A binder to this site on the single-stranded DNA-binding protein of Staphylococcus aureus has a mixed surface to satisfy. Nonpolar side chains of the SSB domain lie among charged ones and exposed backbone groups, and covering the former risks stripping water from the latter. The binder here is an antibody Fv, with chains VH and VL. All structures and binding effects described are computed, not measured.

Target sequence: MLNRTILVGRLTRDPELRTTQSGVNVASFTLAVNRTFTNAQGEREADFINIIVFKKQAENVNKYLSKGSLAGVDGRLQTRNYENKEGQRVYVTEVVADSIQFLE

Starting antibody: VH: EVQLVQSGAEVKKPGASVKVSCKASGYTFTNGVMHWVRQAPGQGLEWIGGIITFIGIPKYRQKFQGRVTMTADTSTSTVYMELSSLRSEDTAVYYCARSVLLPKVGGKKRTNLVWGQGTLVTVSS VL: DVQVTQSPSSLSASVGDRVTITCRSSQSFDDPIRLVYLSWYLHKPGKAPQLLIYEASNRASGVPDRFSGSGSGTDFTLTISSLQPEDFATYYCMQSPGPVRTFGQGTKVEIK

Numbering runs sequentially along each chain rather than by an antibody scheme. Each step makes its swaps on the incumbent, the best design so far, and is judged against it.

The first step is VH K104F + VL L35Q. The lysine, in CDR-H3, hydrogen-bonds to the backbone of target N62, K63 and L65, while the CDR-L1 leucine rests against target K67 and G68. The pair is predicted to destabilize the complex. No reliable pose emerges, but phenylalanine cannot supply lysine's side-chain hydrogen bonds, which may be part of the cost.

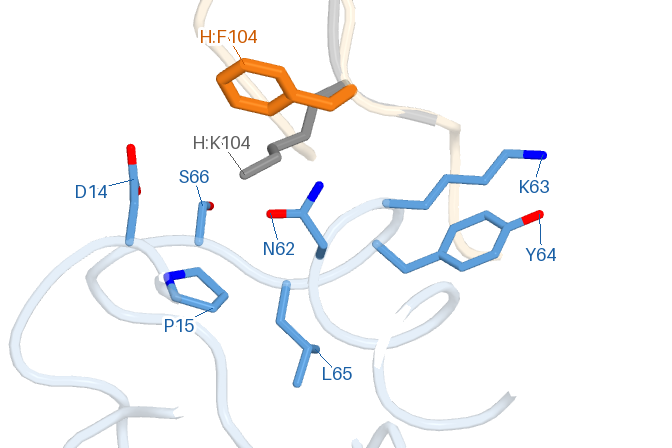
VH K104F near target N62, K63, Y64 and L65, with the old side chain gray, the new one orange and target residues blue. These views use one predicted model apiece and draw its polar contacts as dashes; some don't hold up in repeat predictions, and the text doesn't count them.

Next comes VH L101V + VL P97L. The CDR-H3 leucine contacts target Y64 and F102, and the CDR-L3 proline grazes target R10. Predicted stability is about unchanged, so the start remains the incumbent. The variant's placement is too uncertain to say why.

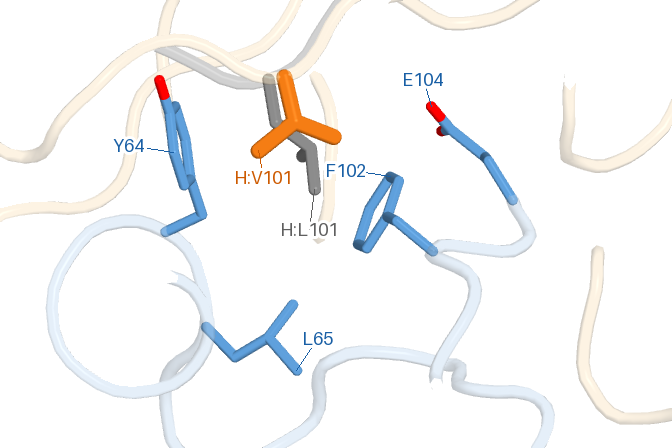
VH L101V beside target Y64, F102 and E104.

VH K104H + VL P97E revisits the backbone-binding lysine and the proline near target R10. This step is predicted to destabilize the complex. Without a dependable model, one can only suggest that histidine, shorter and mostly uncharged, stands in poorly for lysine; the glutamate could also contribute.

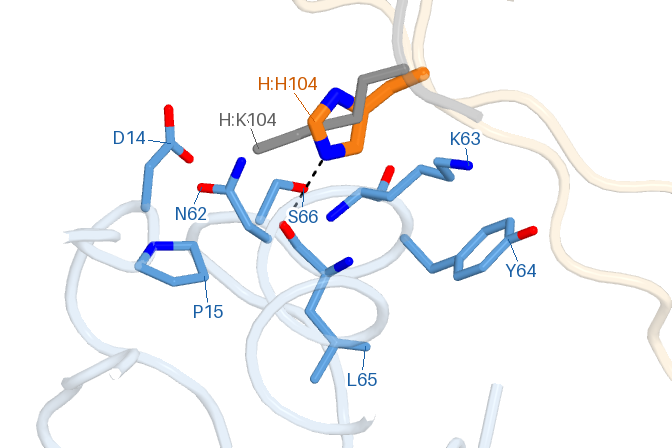
VH K104H with target N62 through S66.

In VH N31D + VH S99D, the CDR-H1 asparagine skims target I100, Q101 and F102, and the CDR-H3 serine hydrogen-bonds to the backbone of target E104. Together the swaps are predicted to destabilize the complex. The new contacts are unresolved, though an aspartate beside that glutamate would plausibly be repelled.

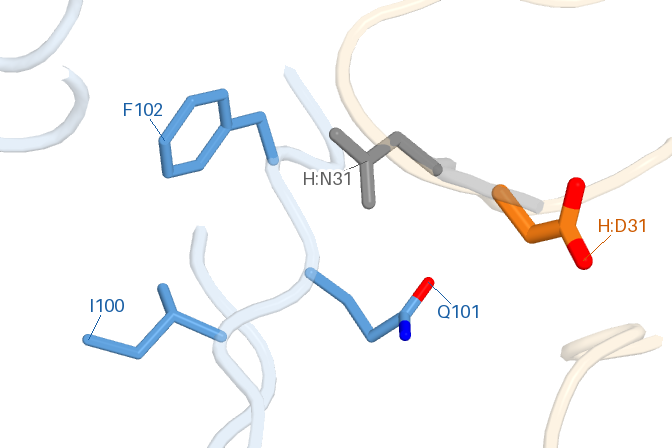
VH N31D near target I100, Q101 and F102.

VH T30Q + VL Y37E replaces a CDR-H1 threonine at the edge of target Q101 and a CDR-L1 tyrosine lying against target R10. The prediction is a destabilized complex, with no trustworthy pose. Glutamate might seem a natural partner for arginine, but losing the tyrosine's nonpolar surface may outweigh any attraction.

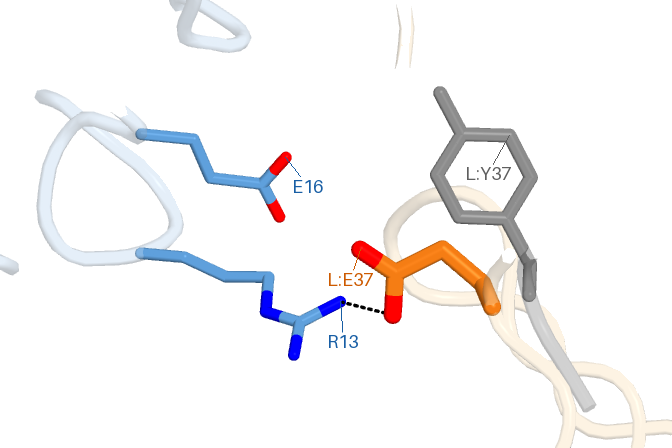
VL Y37E with target R13 and E16, the old binder overlaid on the new pose.

VH V33I + VH S99Y enlarges the CDR-H1 valine on target L103 and the serine bonded to target E104. This is predicted to stabilize the complex greatly, and the variant becomes the incumbent. Isoleucine and tyrosine pack against those same partners, although the serine's hydrogen bond is gone. VH F54 reaches target G72, and VL R101 trades a backbone bond to target L103 for a salt bridge with E104, while nearing the like-charged R10. Fuller packing around the end of the target chain probably helps, but neither swap is tested alone.

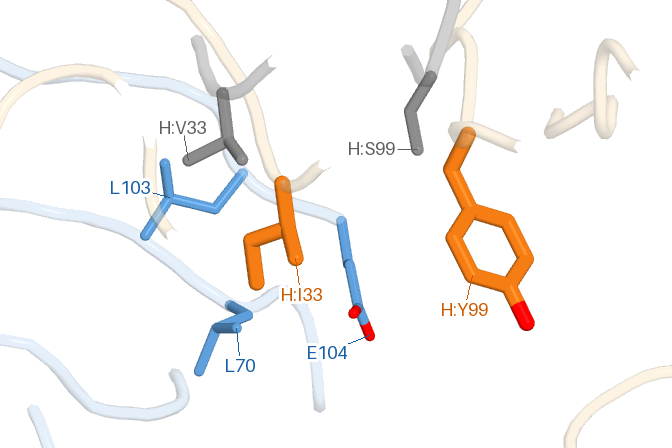
VH V33I + VH S99Y with target L70, L103 and E104.

On this new background, VH L101V + VL Y37L trims the leucine, now touching target Y64 and E104, and the tyrosine on target R10. The combination is predicted to destabilize the complex. Valine touches target F102 and E104 but not Y64, and VL L37 stays on R10. VH K104 also loses its bond to target N62 and its packing on K63, so a looser hold on that helix may be responsible.

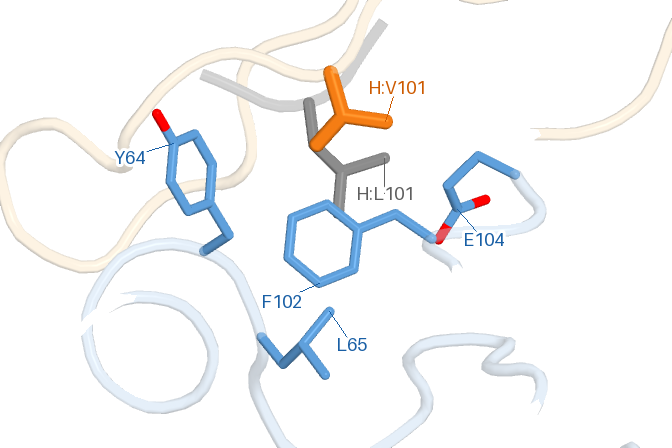
VH L101V among target Y64, L65, F102 and E104.

VH I33A + VL I33L alters two isoleucines, the first on target L103 and the second, in CDR-L1, on target T12. Little changes in predicted stability, and the incumbent stays. Alanine hardly reaches L103, whereas leucine spreads over target R10, T12 and A32. A loss on one chain may offset a gain on the other.

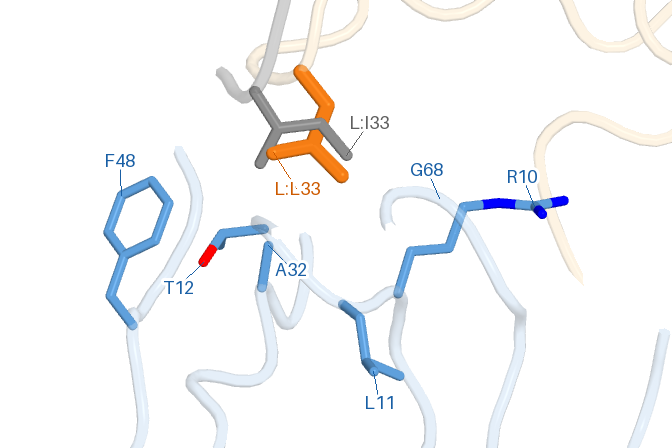
VL I33L beside target R10, T12 and A32.

VH L101V + VL G98F changes the leucine on target Y64 and E104 along with a CDR-L3 glycine that has no lasting contact. The step is predicted to stabilize the complex, and both swaps are carried forward. Valine meets target Y64, F102 and E104, and phenylalanine covers target V8 and L70. VL R101 exchanges its salt bridge for a bond to the backbone of target E104. Covering a nonpolar patch with a ring is the likeliest gain, since the valine brings no improvement in its other pairings, but this remains an inference.

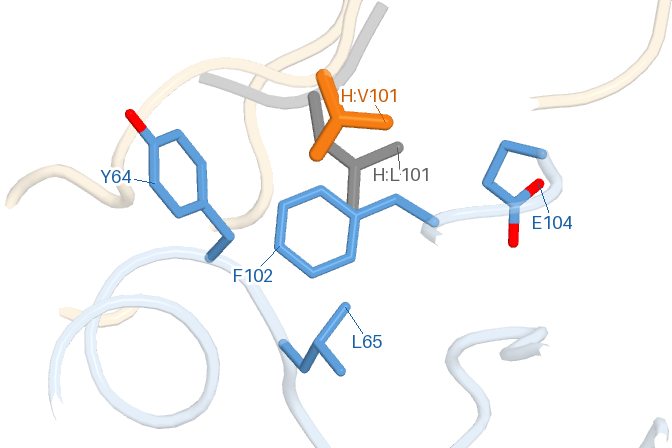
VH L101V shown with target Y64, F102 and E104.

With VH I55M + VH P103V, the residues replaced are a CDR-H2 isoleucine on target I6 and a CDR-H3 proline on target K63 and Y64. These swaps are predicted to destabilize the complex severely. The antibody shifts: methionine lies against target D74, valine finds no steady partner, and VH F54 leaves target I6 and G72. VH K104 loses its backbone bond to target K63, suggesting that the rigid proline helps position its neighbor.

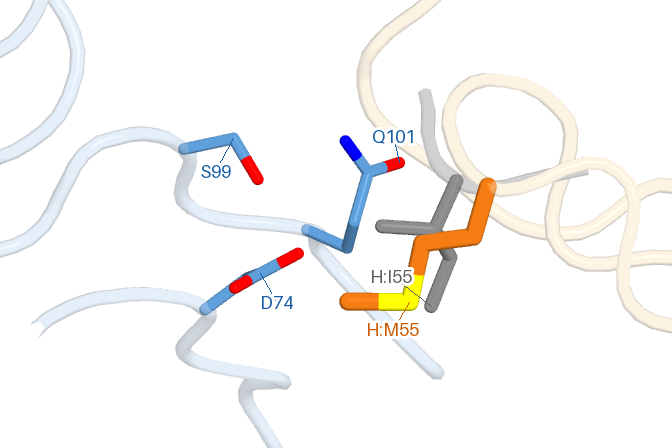
VH I55M near target D74, S99 and Q101, the old binder overlaid on the new pose.

VH K109R + VL I33Y involves a CDR-H3 lysine that just brushes target E104 and the isoleucine now on target T12 and F48. The complex is predicted to be about as stable as before, so neither swap is kept. Tyrosine retains those contacts and adds a backbone hydrogen bond with target K67, but arginine sits near target R10 and VL R34 approaches K67. Repulsion between like charges may cancel the benefit.

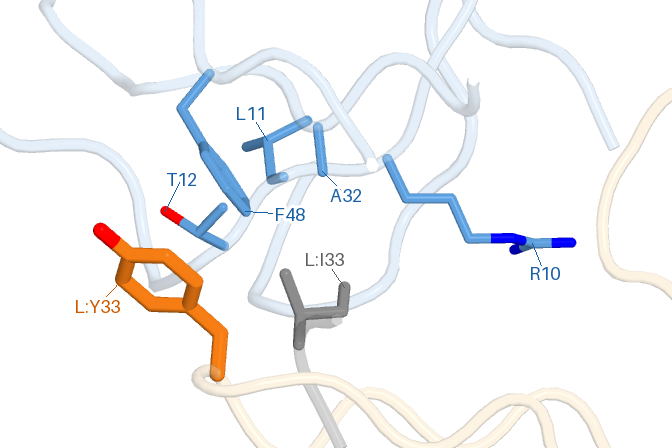
VL I33Y with target R10, T12 and F48.

VH F54T + VL P32I removes a CDR-H2 ring spanning target I6, G72 and Q101, and a CDR-L1 proline on target A46. Strong destabilization is predicted. Threonine contacts only Q101, to which it hydrogen-bonds, while isoleucine touches target N34 and A46. A small polar group probably cannot repay the loss of broad packing across the target's strands.

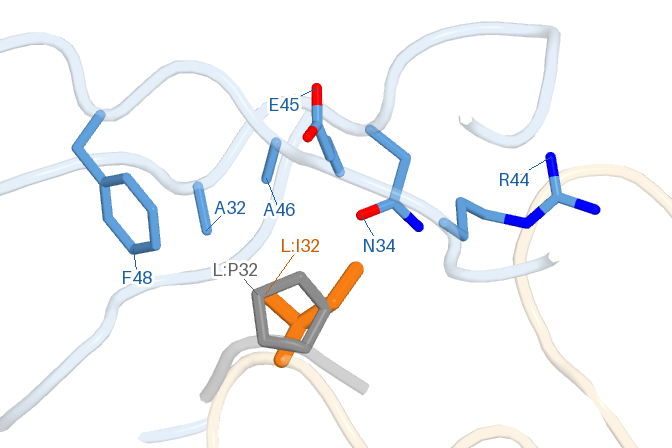
VL P32I near target N34, R44 and A46.

In VH G32Y + VH K104V, the CDR-H1 glycine lightly touches target Q101, F102 and L103, and the lysine holds the backbone of target N62, K63 and L65. The pair is predicted to destabilize the complex greatly, and no pose can be trusted. Lost hydrogen bonds and crowding where glycine sat are both plausible causes.

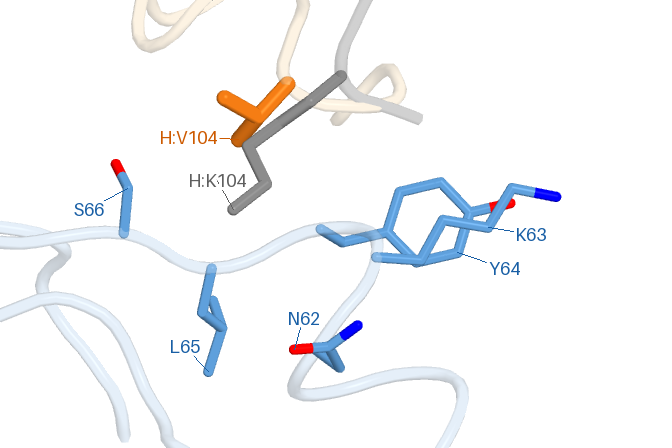
VH K104V beside target N62 through S66.

VH F54T + VL D30K again replaces the ring on target I6, G72 and Q101, this time together with a CDR-L1 aspartate next to target E43. This too is predicted to destabilize the complex sharply. Threonine again keeps only Q101, and lysine makes no lasting contact despite its opposite charge to that glutamate. The shared loss of phenylalanine is the natural suspect in both steps, though it is never isolated.

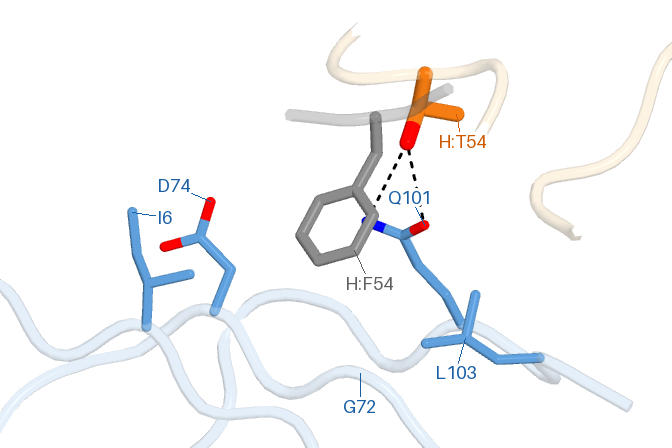
VH F54T with target I6, G72 and Q101.

VH N31D + VL Y37L exchanges the asparagine grazing target Q101 and the tyrosine on target R10. Predicted stability holds roughly level, leaving the incumbent in place. Both new residues keep the old contacts. Elsewhere VH K109 gains a salt bridge to target E104 while VH I52, F54 and P103 each lose some packing, changes that may balance.

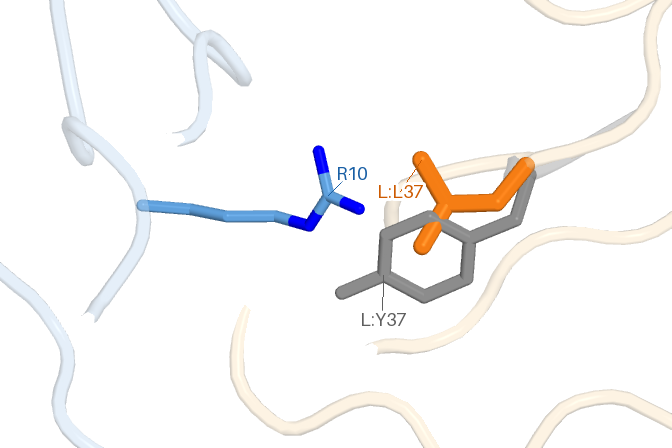
VL Y37L beside target R10.

VH T111I + VL Y37L combines a CDR-H3 threonine that has no regular partner with the same tyrosine on target R10. The result is predicted to stabilize the complex and becomes the incumbent. Isoleucine now lies against target E104, and leucine maintains the contact with R10. Added packing, perhaps along the glutamate's nonpolar stem, is a reasonable explanation, although the credit belongs to the pair.

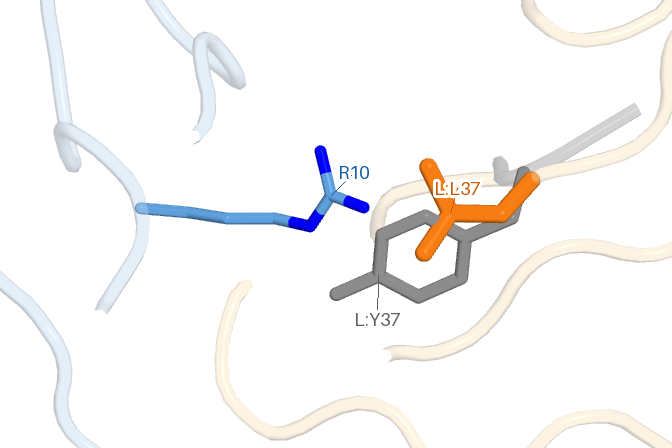
VL Y37L and target R10.

The best design overall therefore carries VH V33I + S99Y + L101V + T111I and VL Y37L + G98F. It is predicted to form a far more stable complex than the start, with moderate confidence in the modelled interface.

Its sequence: VH: EVQLVQSGAEVKKPGASVKVSCKASGYTFTNGIMHWVRQAPGQGLEWIGGIITFIGIPKYRQKFQGRVTMTADTSTSTVYMELSSLRSEDTAVYYCARYVVLPKVGGKKRINLVWGQGTLVTVSS VL: DVQVTQSPSSLSASVGDRVTITCRSSQSFDDPIRLVLLSWYLHKPGKAPQLLIYEASNRASGVPDRFSGSGSGTDFTLTISSLQPEDFATYYCMQSPFPVRTFGQGTKVEIK

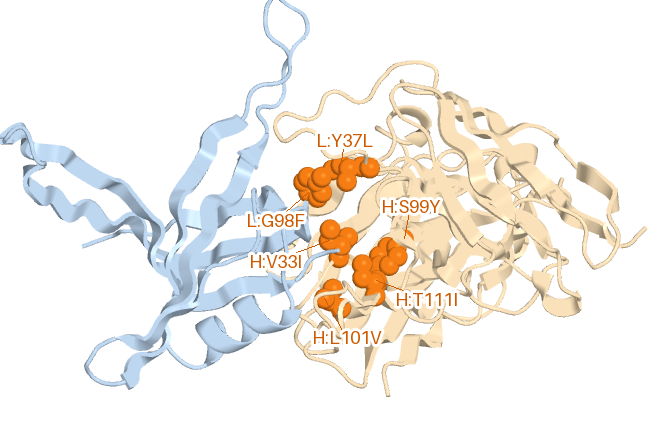
The whole final complex, with the target pale blue, the binder pale orange and side chains that differ from the start as orange spheres.

For this target, the predictions favor broad nonpolar coverage secured by hydrogen bonds to its backbone. Aromatic rings suit VH 54, over target I6 and G72, and VL 98, over target V8 and L70. Around target L103 and E104, the favored set is isoleucine at VH 33 and VH 111 with tyrosine at VH 99. The helix end at target N62 to L65 is best served by proline at VH 103 and lysine at VH 104, with an aliphatic residue at VH 101. Target R10 accepts packing from either tyrosine or leucine at VL 37.

Because the swaps come in pairs, the cautions are inferences. The predictions argue against replacing VH P103 or K104, putting a small polar residue at VH 54 or a bulky one at VH 32, and placing acids at VH 99 or VL 37. They give more support to filling space against this surface than to adding a charge merely because its opposite lies nearby.